# A helical minibinder against an LprI domain protein

An arginine stands in the middle of this binding site, with hydrophobic side chains to one side and a polar, positively charged stretch of helix to the other. The target is a lysozyme inhibitor LprI N-terminal domain-containing protein from Nitrospirales.

Target sequence: MMVKSLYGIGLPLLLFLAWTCPAGSEPYSPSCGLAMEKVIKARKNFSAYQRTLQSARSRERVAYADLAVCARGGIFSVGRAVACNQASWKAPARTKELIEAEEDYRQARNEFEKSFEYAENSCLLSP

Starting binder: MTLEEALEAASKQLSPAAFKFFRRLMKKVAKEVEKIKADDDLDKEEKDEKYDDLIESALKEIAKEADKPGFSSPDFLAMFGLTLAYIDDQMAND

Predicted complex (target, then binder):
């Protein structure tokens, strides 16, 4: 069974490099300790954006489903005309929100990946 | 990745002190993972939050040892990676 988030982040590669490291690294290093704290914070931030992206996808899906119902059902009243007009601007607004959530997710993923590369350099190799 | 696989890999490359710490940590982590899996009252979002909290807690325990003498930097990075790999695998299989 593959763990996709670990596979896509490069953690298995960092793990292999740790297993082949030369002897004699100093266990207390200010840069290594700071790097580990950065990884923890970046992982938490990345997970939060992952959840936000999932929510934005769901809201866009619902908004376009609502618009499709309006397109099929016809418009026989002022109330229905207003509701379907609202649906017609809501769906593109949800798409804009999704695009922003996708960009935030990509940035958070990149920062997490960089934090792990920094930890490798700080904890296994001299900077 | 199973707990046994993680411990087998760790036993072959961690120092004895690091392995003793790691085994104790991972037994505690596995216990918490089983509690999360067994809780059918949690939806996916609630379980994901509990797994994320468990990850943060476990990595912080490892990071606290970085301020103390006795473990090498390769030990810490290996423990970090194995802990993440284990919990993320369990989360994906829940």
């Amino acid at each position: 069974m593959m763990v996709k988030s670990l596979y896509g982040i490069g953690l298995p590669l960092l793990l292999f490099l740790a297993w082949t490291c030369p002897a004699g690294s100093e266990p207390y290093s200010p840069s290594c300790g700071l790097a580990m704290e950065k990884v923890i914070k970046a992982r938490k931030n990345f997970s939060a954006y992952q959840r936000t992206l999932q929510s934005a996808r769901s809201r866009e899906r619902v908004a376009y489903a609502d618009l499709a119902v309006c397109a099929r059902g016809g418009i026989f009243s002022v109330g229905r005309a207003v509701a379907c007009n609202q649906a017609s601007w809501k769906a593109p607004a949800r798409t804009k929100e999704l695009i922003e959530a996708e960009e935030d997710y990509r940035q958070a993923r990149n920062e997490f990946e960089k934090s792990f590369e920094y930890a490798e350099n700080s904890c296994l190799l001299s900077p | 990745m199973t707990l046994e696989e993680a411990l087998e890999a760790a036993s072959k490359q961690l120092s004895p002190a690091a392995f003793k710490f790691f085994r104790r940590l991972m037994k505690k982590v596995a216990k918490e993972v089983e509690k999360i899996k067994a809780d059918d009252d949690l939806d996916k979002e609630e379980k994901d939050e509990k797994y994320d909290d468990l990850i943060e807690s476990a990595l912080k325990e490892i990071a606290k040892e970085a301020d103390k003498p006795g473990f090498s930097s390769p030990d810490f990075l290996a423990m970090f990676g194995l802990t993440l790999a284990y919990i993320d695998d369990q989360m994906a299989n829940d």

The arginine is target R43, and the binder meets the surface around it mainly with helices 3 and 4. All complexes here are computer models, so both contacts and binding outcomes are predicted rather than measured. Each mutant is made from the best design so far and compared with it, and substitutions always refer to the binder.

## The central arginine and its flanks

The first mutant combines I55Y in helix 3 with S73F in helix 4, and it ranks lower. In the starting design, binder I55 rests against target R43, while binder S73 touches target C123 and hydrogen bonds to its backbone. The mutant cannot be placed reliably on the target, so its contacts are unknown. Either aromatic ring may be too bulky, and phenylalanine lacks serine's hydroxyl. The starting design stays.

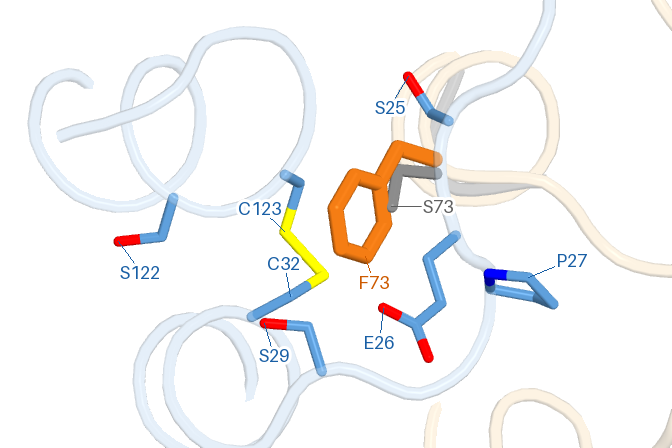
S73F is laid onto the earlier pose near target S29, C32 and C123, with the old side chain gray, the new one orange and target residues blue. The close-ups each come from a single predicted structure, whose polar contacts are dashed; the text follows the consensus of the predictions, so the two can differ.

D52A, in helix 3, is predicted to stabilize the complex greatly. The aspartate forms salt bridges with target R43 and R51 and a hydrogen bond with target S47, whereas alanine only grazes S47 and R51. The lost contacts do not explain the gain. One possibility is that crowding a carboxylate into this spot and stripping away its water costs more than those bonds repay. A52 is carried forward.

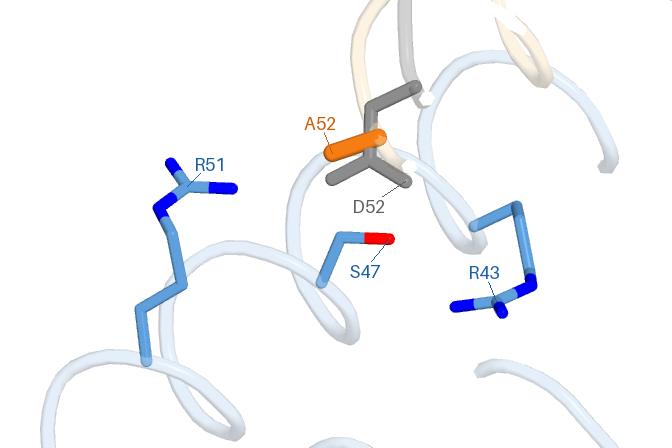
D52A is shown with target R43, S47 and R51.

With P74K and G81K, both in helix 4, the ranking is about the same. Lysine 74 lies against target L124 just as proline does. Glycine 81 hardly reaches target F116, but lysine leans on that ring and forms a salt bridge with target E120. Binder F76 also gains contact with target M36. The cost of ordering flexible lysines may offset these additions, and neither substitution is kept.

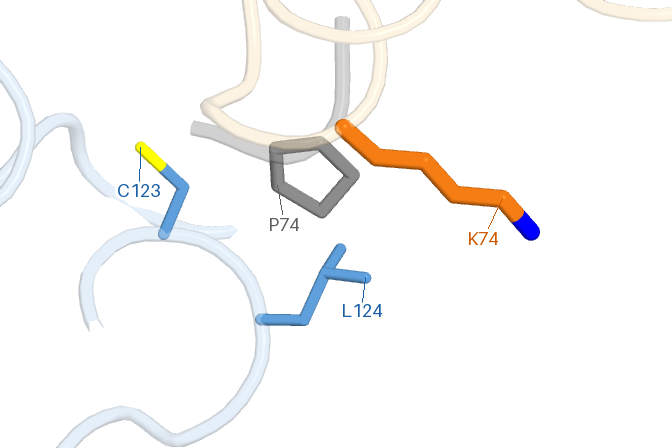
P74K is shown beside target C123 and L124.

Pairing A66M in helix 3 with D88V in helix 4 gives a mutant that ranks far lower. Beforehand, binder A66 sits against target Y28 and binder D88 forms a salt bridge with target R43. Afterward, no dependable binding arrangement emerges. Valine cannot supply the charge pair, and methionine may crowd the tyrosine, but their effects cannot be separated. Both are dropped.

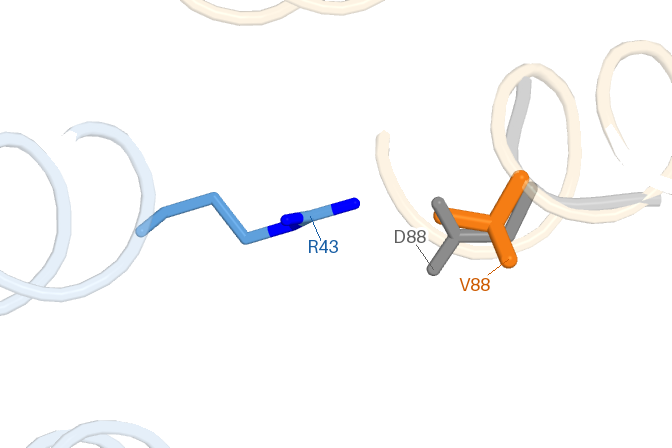
D88V is overlaid on the earlier pose next to target R43.

L84W, in helix 4, is predicted to destabilize the complex severely. The leucine nestles among target R43, F112 and F116, and the tryptophan mutant has no trustworthy pose. Since both side chains are hydrophobic, size and shape are the likely problem: a rigid indole may not fit the space that leucine fills. L84 stays.

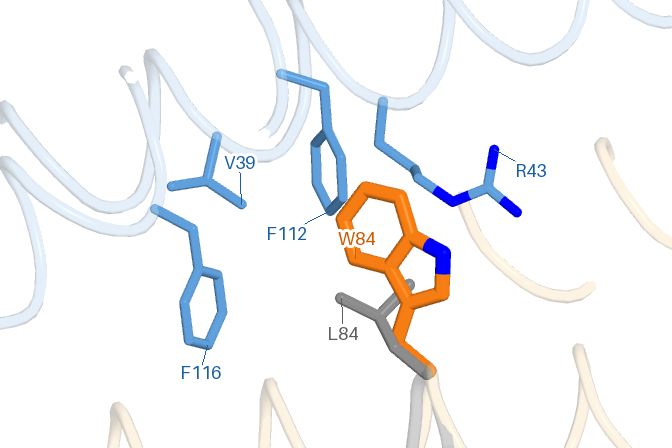
L84W is superimposed on the earlier pose among target V39, R43, F112 and F116.

## The middle of helix 3

The mutant carrying I55D and L59I ranks far lower. Binder I55 and L59 normally lie against target R43 and I40, respectively, and the new model is too uncertain to assign contacts. Aspartate might seem a natural partner for arginine, but isoleucine probably covers the nonpolar part of that side chain, a fit that neither aspartate nor the earlier tyrosine may reproduce. Isoleucine at 59 branches closer to the backbone than leucine and could also contribute. Neither change is kept.

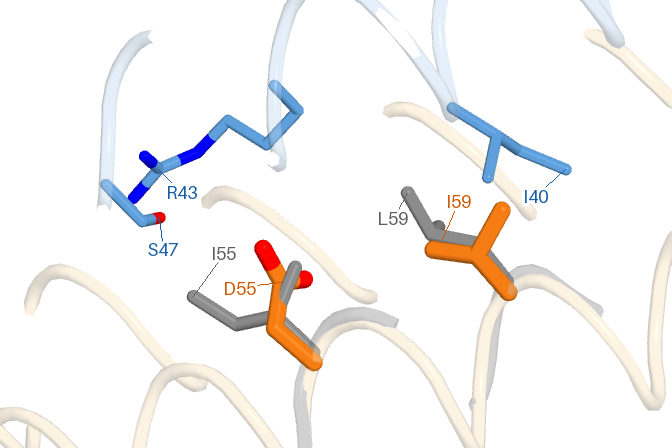
I55D and L59I are laid onto the earlier pose with target I40, R43 and S47.

A52H is predicted to destabilize the complex. Where alanine makes only glancing contact, histidine presses on target S47 and R51 and hydrogen bonds to S47. However, the binder shifts, and its D48 loses contact with target R51. Both aspartate and histidine thus interact more than alanine yet rank below it, which suggests that a small side chain lets the helices settle together. A52 remains.

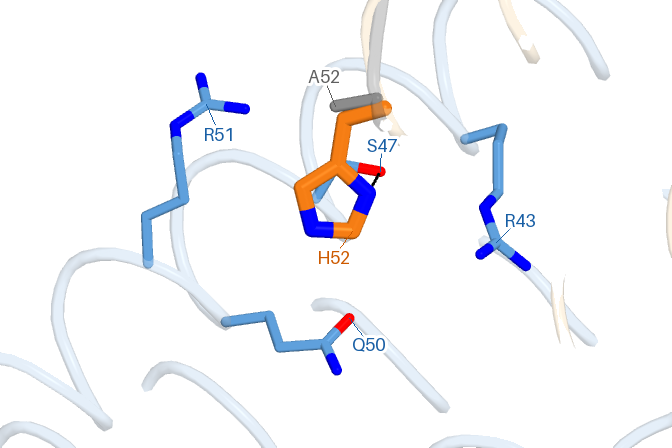
A52H is shown near target R43, S47, Q50 and R51, with the old binder laid onto the new pose.

Combining A52I with E56R sends the design far lower in the ranking. The pair replaces the small alanine facing target S47 and R51 and the glutamate that forms a salt bridge with target K44. No reliable pose shows what the new side chains do. Isoleucine may be too large at 52, and arginine at 56 may be repelled by the lysine. The pair is set aside.

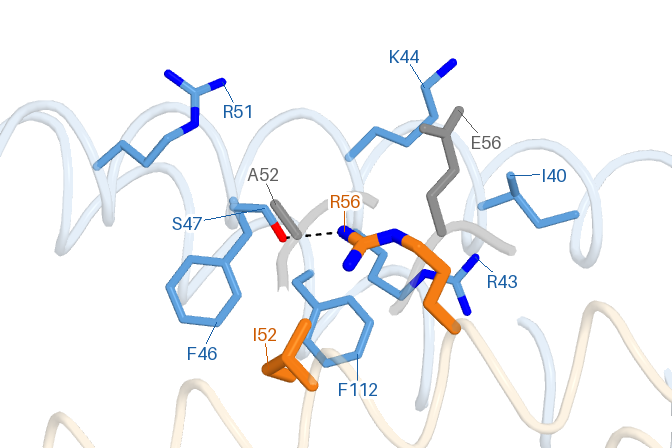
E56R and A52I are shown with target R43, K44, S47 and R51.

## The loop tyrosine and hydrophobic patch

Together, A63M in helix 3 and F76L in helix 4 are predicted to stabilize the complex. Alanine 63 only brushes target I40, while methionine reaches target Y28, M36 and E37. Leucine 76 keeps phenylalanine's contact with target Y28 and adds M36. Target Y28 also gains a hydrogen bond from binder D67 and a backbone-to-backbone hydrogen bond with binder F71. A closer fit around the tyrosine plausibly explains the gain, though neither substitution is tested alone. Both are carried forward.

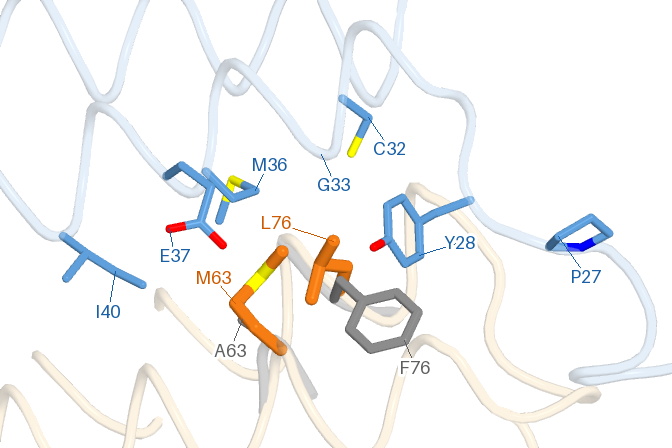
A63M and F76L are shown among target Y28, M36, E37 and I40.

F71V, in the loop before helix 4, and L77F, within that helix, leave the ranking essentially unchanged. Valine preserves the hydrogen bond to target Y28, as is reasonable for a bond between backbones. Phenylalanine 77 covers the same target patch as leucine: M36, F116, A119, E120, C123 and L124. Farther away, binder K44 meets target Q54 and binder E49 loses contact with target R51. The patch seems to accept either hydrophobic residue, and the best design so far stands.

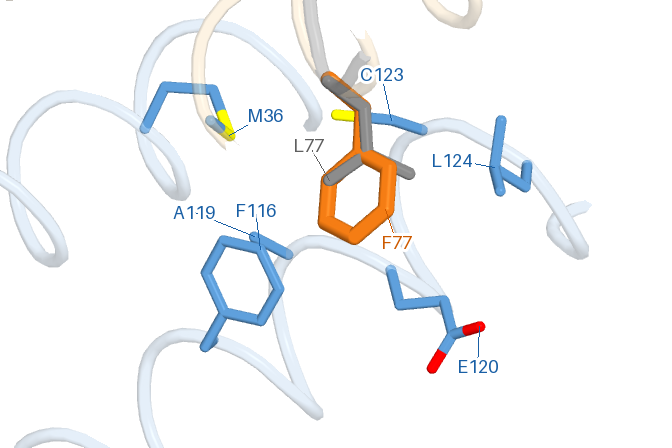
L77F is shown against target M36, F116, A119, E120, C123 and L124.

## Helix 3 along the basic stretch

A mutant with D48L and P69Q, toward opposite ends of helix 3, ranks higher. Aspartate 48 scarcely meets target R51 and Q54, whereas leucine lies against both, probably along their methylene groups. Binder K44 gains contact with target Q54, while binder M63 loses target E37 and binder D67 loses its hydrogen bond to target Y28. Neither residue at 69 contacts the target consistently. Leucine's packing is the more visible explanation, but replacing proline could also help the binder's own structure. Both substitutions are kept.

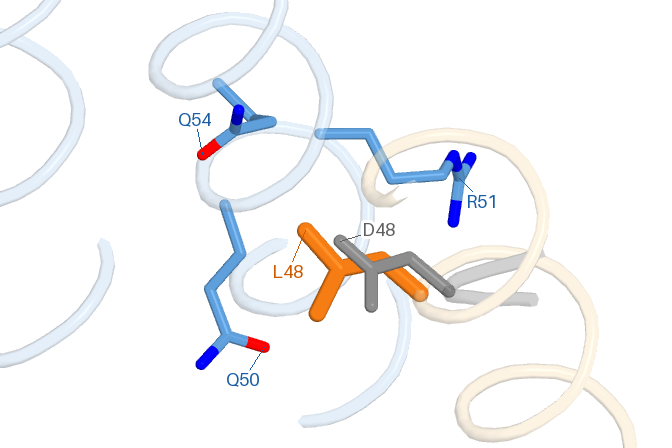
D48L is shown with target Q50, R51 and Q54.

E56S has little effect on the predicted stability of the complex. Glutamate lies along target K44 and forms a salt bridge with it, while serine makes no lasting contact. The bridge therefore appears dispensable, perhaps because water competes for both charges. Its loss alone is unlikely to explain the earlier result for A52I with E56R. The design retains E56.

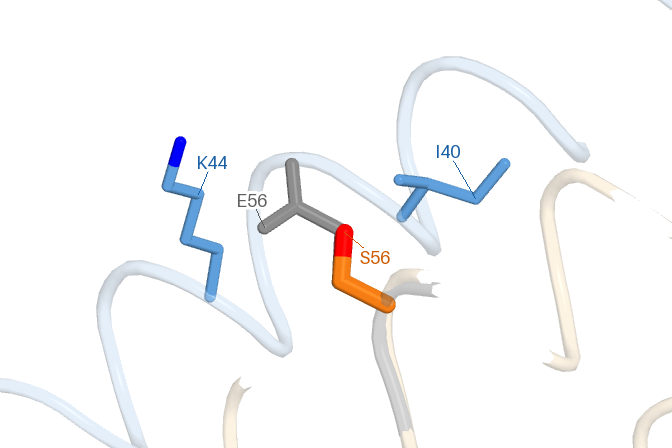
E56S is shown near target I40 and K44.

## The edges of the interface

With E49G in helix 3 and L76F in helix 4, the mutant ranks about level with the best design so far. Glycine gives up most of glutamate's contact with target R51, and phenylalanine touches target Y28 and M36 as leucine does. Binder M63 trades target Y28 for E37 and I40, and binder D67 regains its hydrogen bond to Y28. This hints that A63M matters more than F76L in their joint gain, although E49G clouds the comparison. Neither change is adopted.

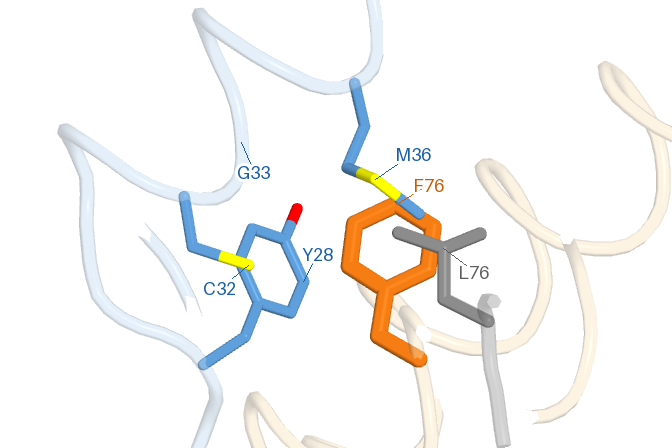
L76F is shown with target Y28, C32, G33 and M36.

D67L, late in helix 3, is predicted neither to stabilize nor to destabilize the complex appreciably. Aspartate and leucine each only skim target Y28, so the added hydrophobic surface probably finds little to cover. D67 stays.

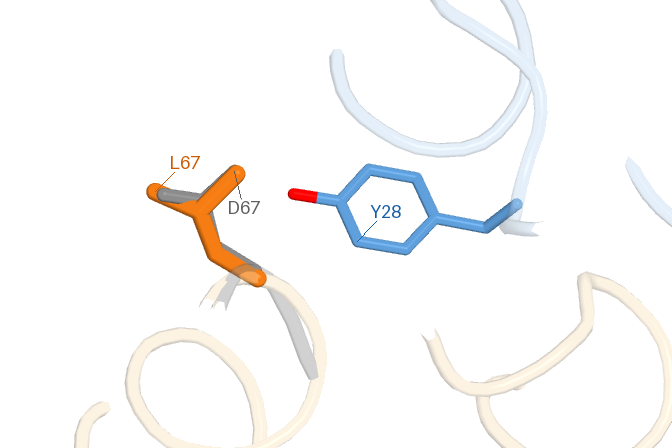
D67L is shown beside target Y28.

Introducing G70E in the loop and S73N in helix 4 makes no real difference to the ranking. Glycine lightly touches target E26 and P27, while glutamate settles against P27. Asparagine keeps serine's contacts with target Y28, C32 and C123 and its hydrogen bond to the S29 backbone, then adds bonds to the S29 side chain and C123 backbone. These may simply replace bonds to water. The pair is not carried forward.

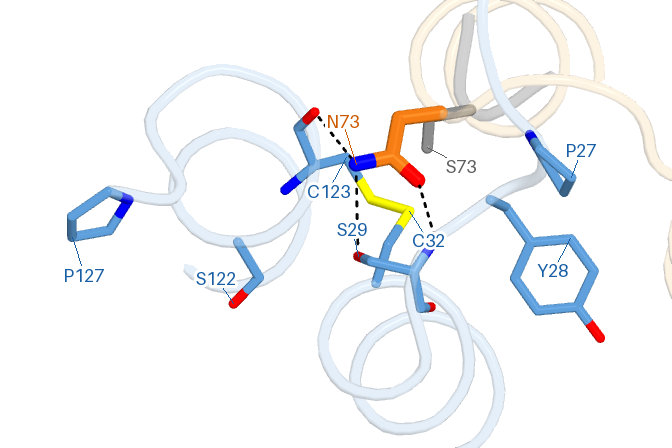
S73N is shown among target Y28, S29, C32 and C123.

E45R and D67Q, both in helix 3, yield a mutant of about equal rank. Glutamate 45 is only just in reach of target R51, Q54 and S55. Arginine lies against R51 and hydrogen bonds to S55, but bringing its positive charge close to R51 may cancel the benefit. Glutamine 67, like aspartate, hardly engages target Y28. Neither is retained.

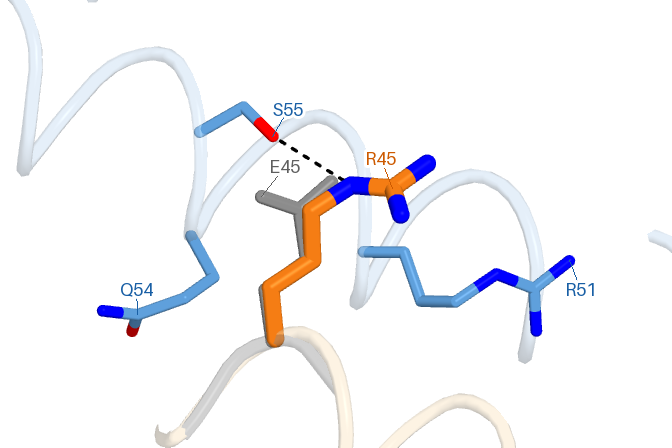
E45R is shown near target R51, Q54 and S55, with the old binder laid onto the new pose.

## The whole interface

The best design overall carries D48L, D52A, A63M, P69Q and F76L. It ranks far higher than the starting design, and its interface is modeled with confidence.

Final binder: MTLEEALEAASKQLSPAAFKFFRRLMKKVAKEVEKIKADDDLDKEEKLEKYADLIESALKEIMKEADKQGFSSPDLLAMFGLTLAYIDDQMAND

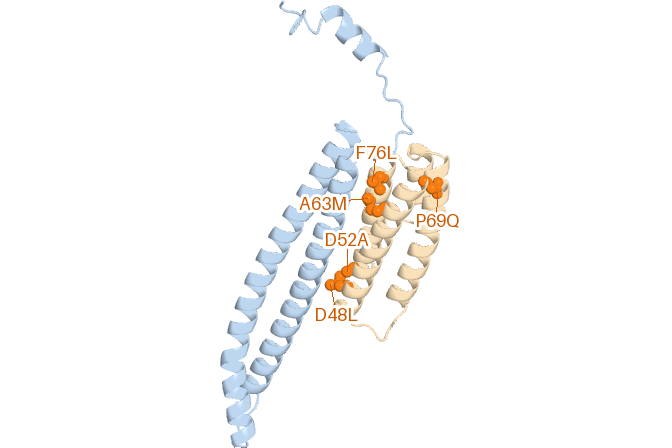
The final complex is shown with the target pale blue, the binder pale orange and side chains that differ from the start as orange spheres.

The predictions favor a largely hydrophobic face across binder helices 3 and 4. On helix 3, L48 covers target R51 and Q54, I55 meets target R43, L59 meets target I40, and M63 reaches target Y28 and M36. On helix 4, L76, L77, F80 and L84 cover the surface around target M36 and F116. Leucine or phenylalanine appears acceptable at binder positions 76 and 77, while 84 strongly favors leucine over tryptophan.

At binder position 52, the predictions favor small alanine over side chains that make more polar contacts. The favored design also keeps a compact hydrogen-bonding residue at 73, a backbone bond from 71 to target Y28, and D88 opposite target R43, although the changes at these positions are only tested in pairs.

The models argue against bulk at binder positions 52 and 84 and, less certainly, against large residues at 66 and 73, arginine at 56, or replacing I55, L59 or D88. Extra salt bridges and hydrogen bonds at the rim bring little predicted benefit. Even along the target's basic stretch, a well-fitting side chain appears to matter more than an opposite charge.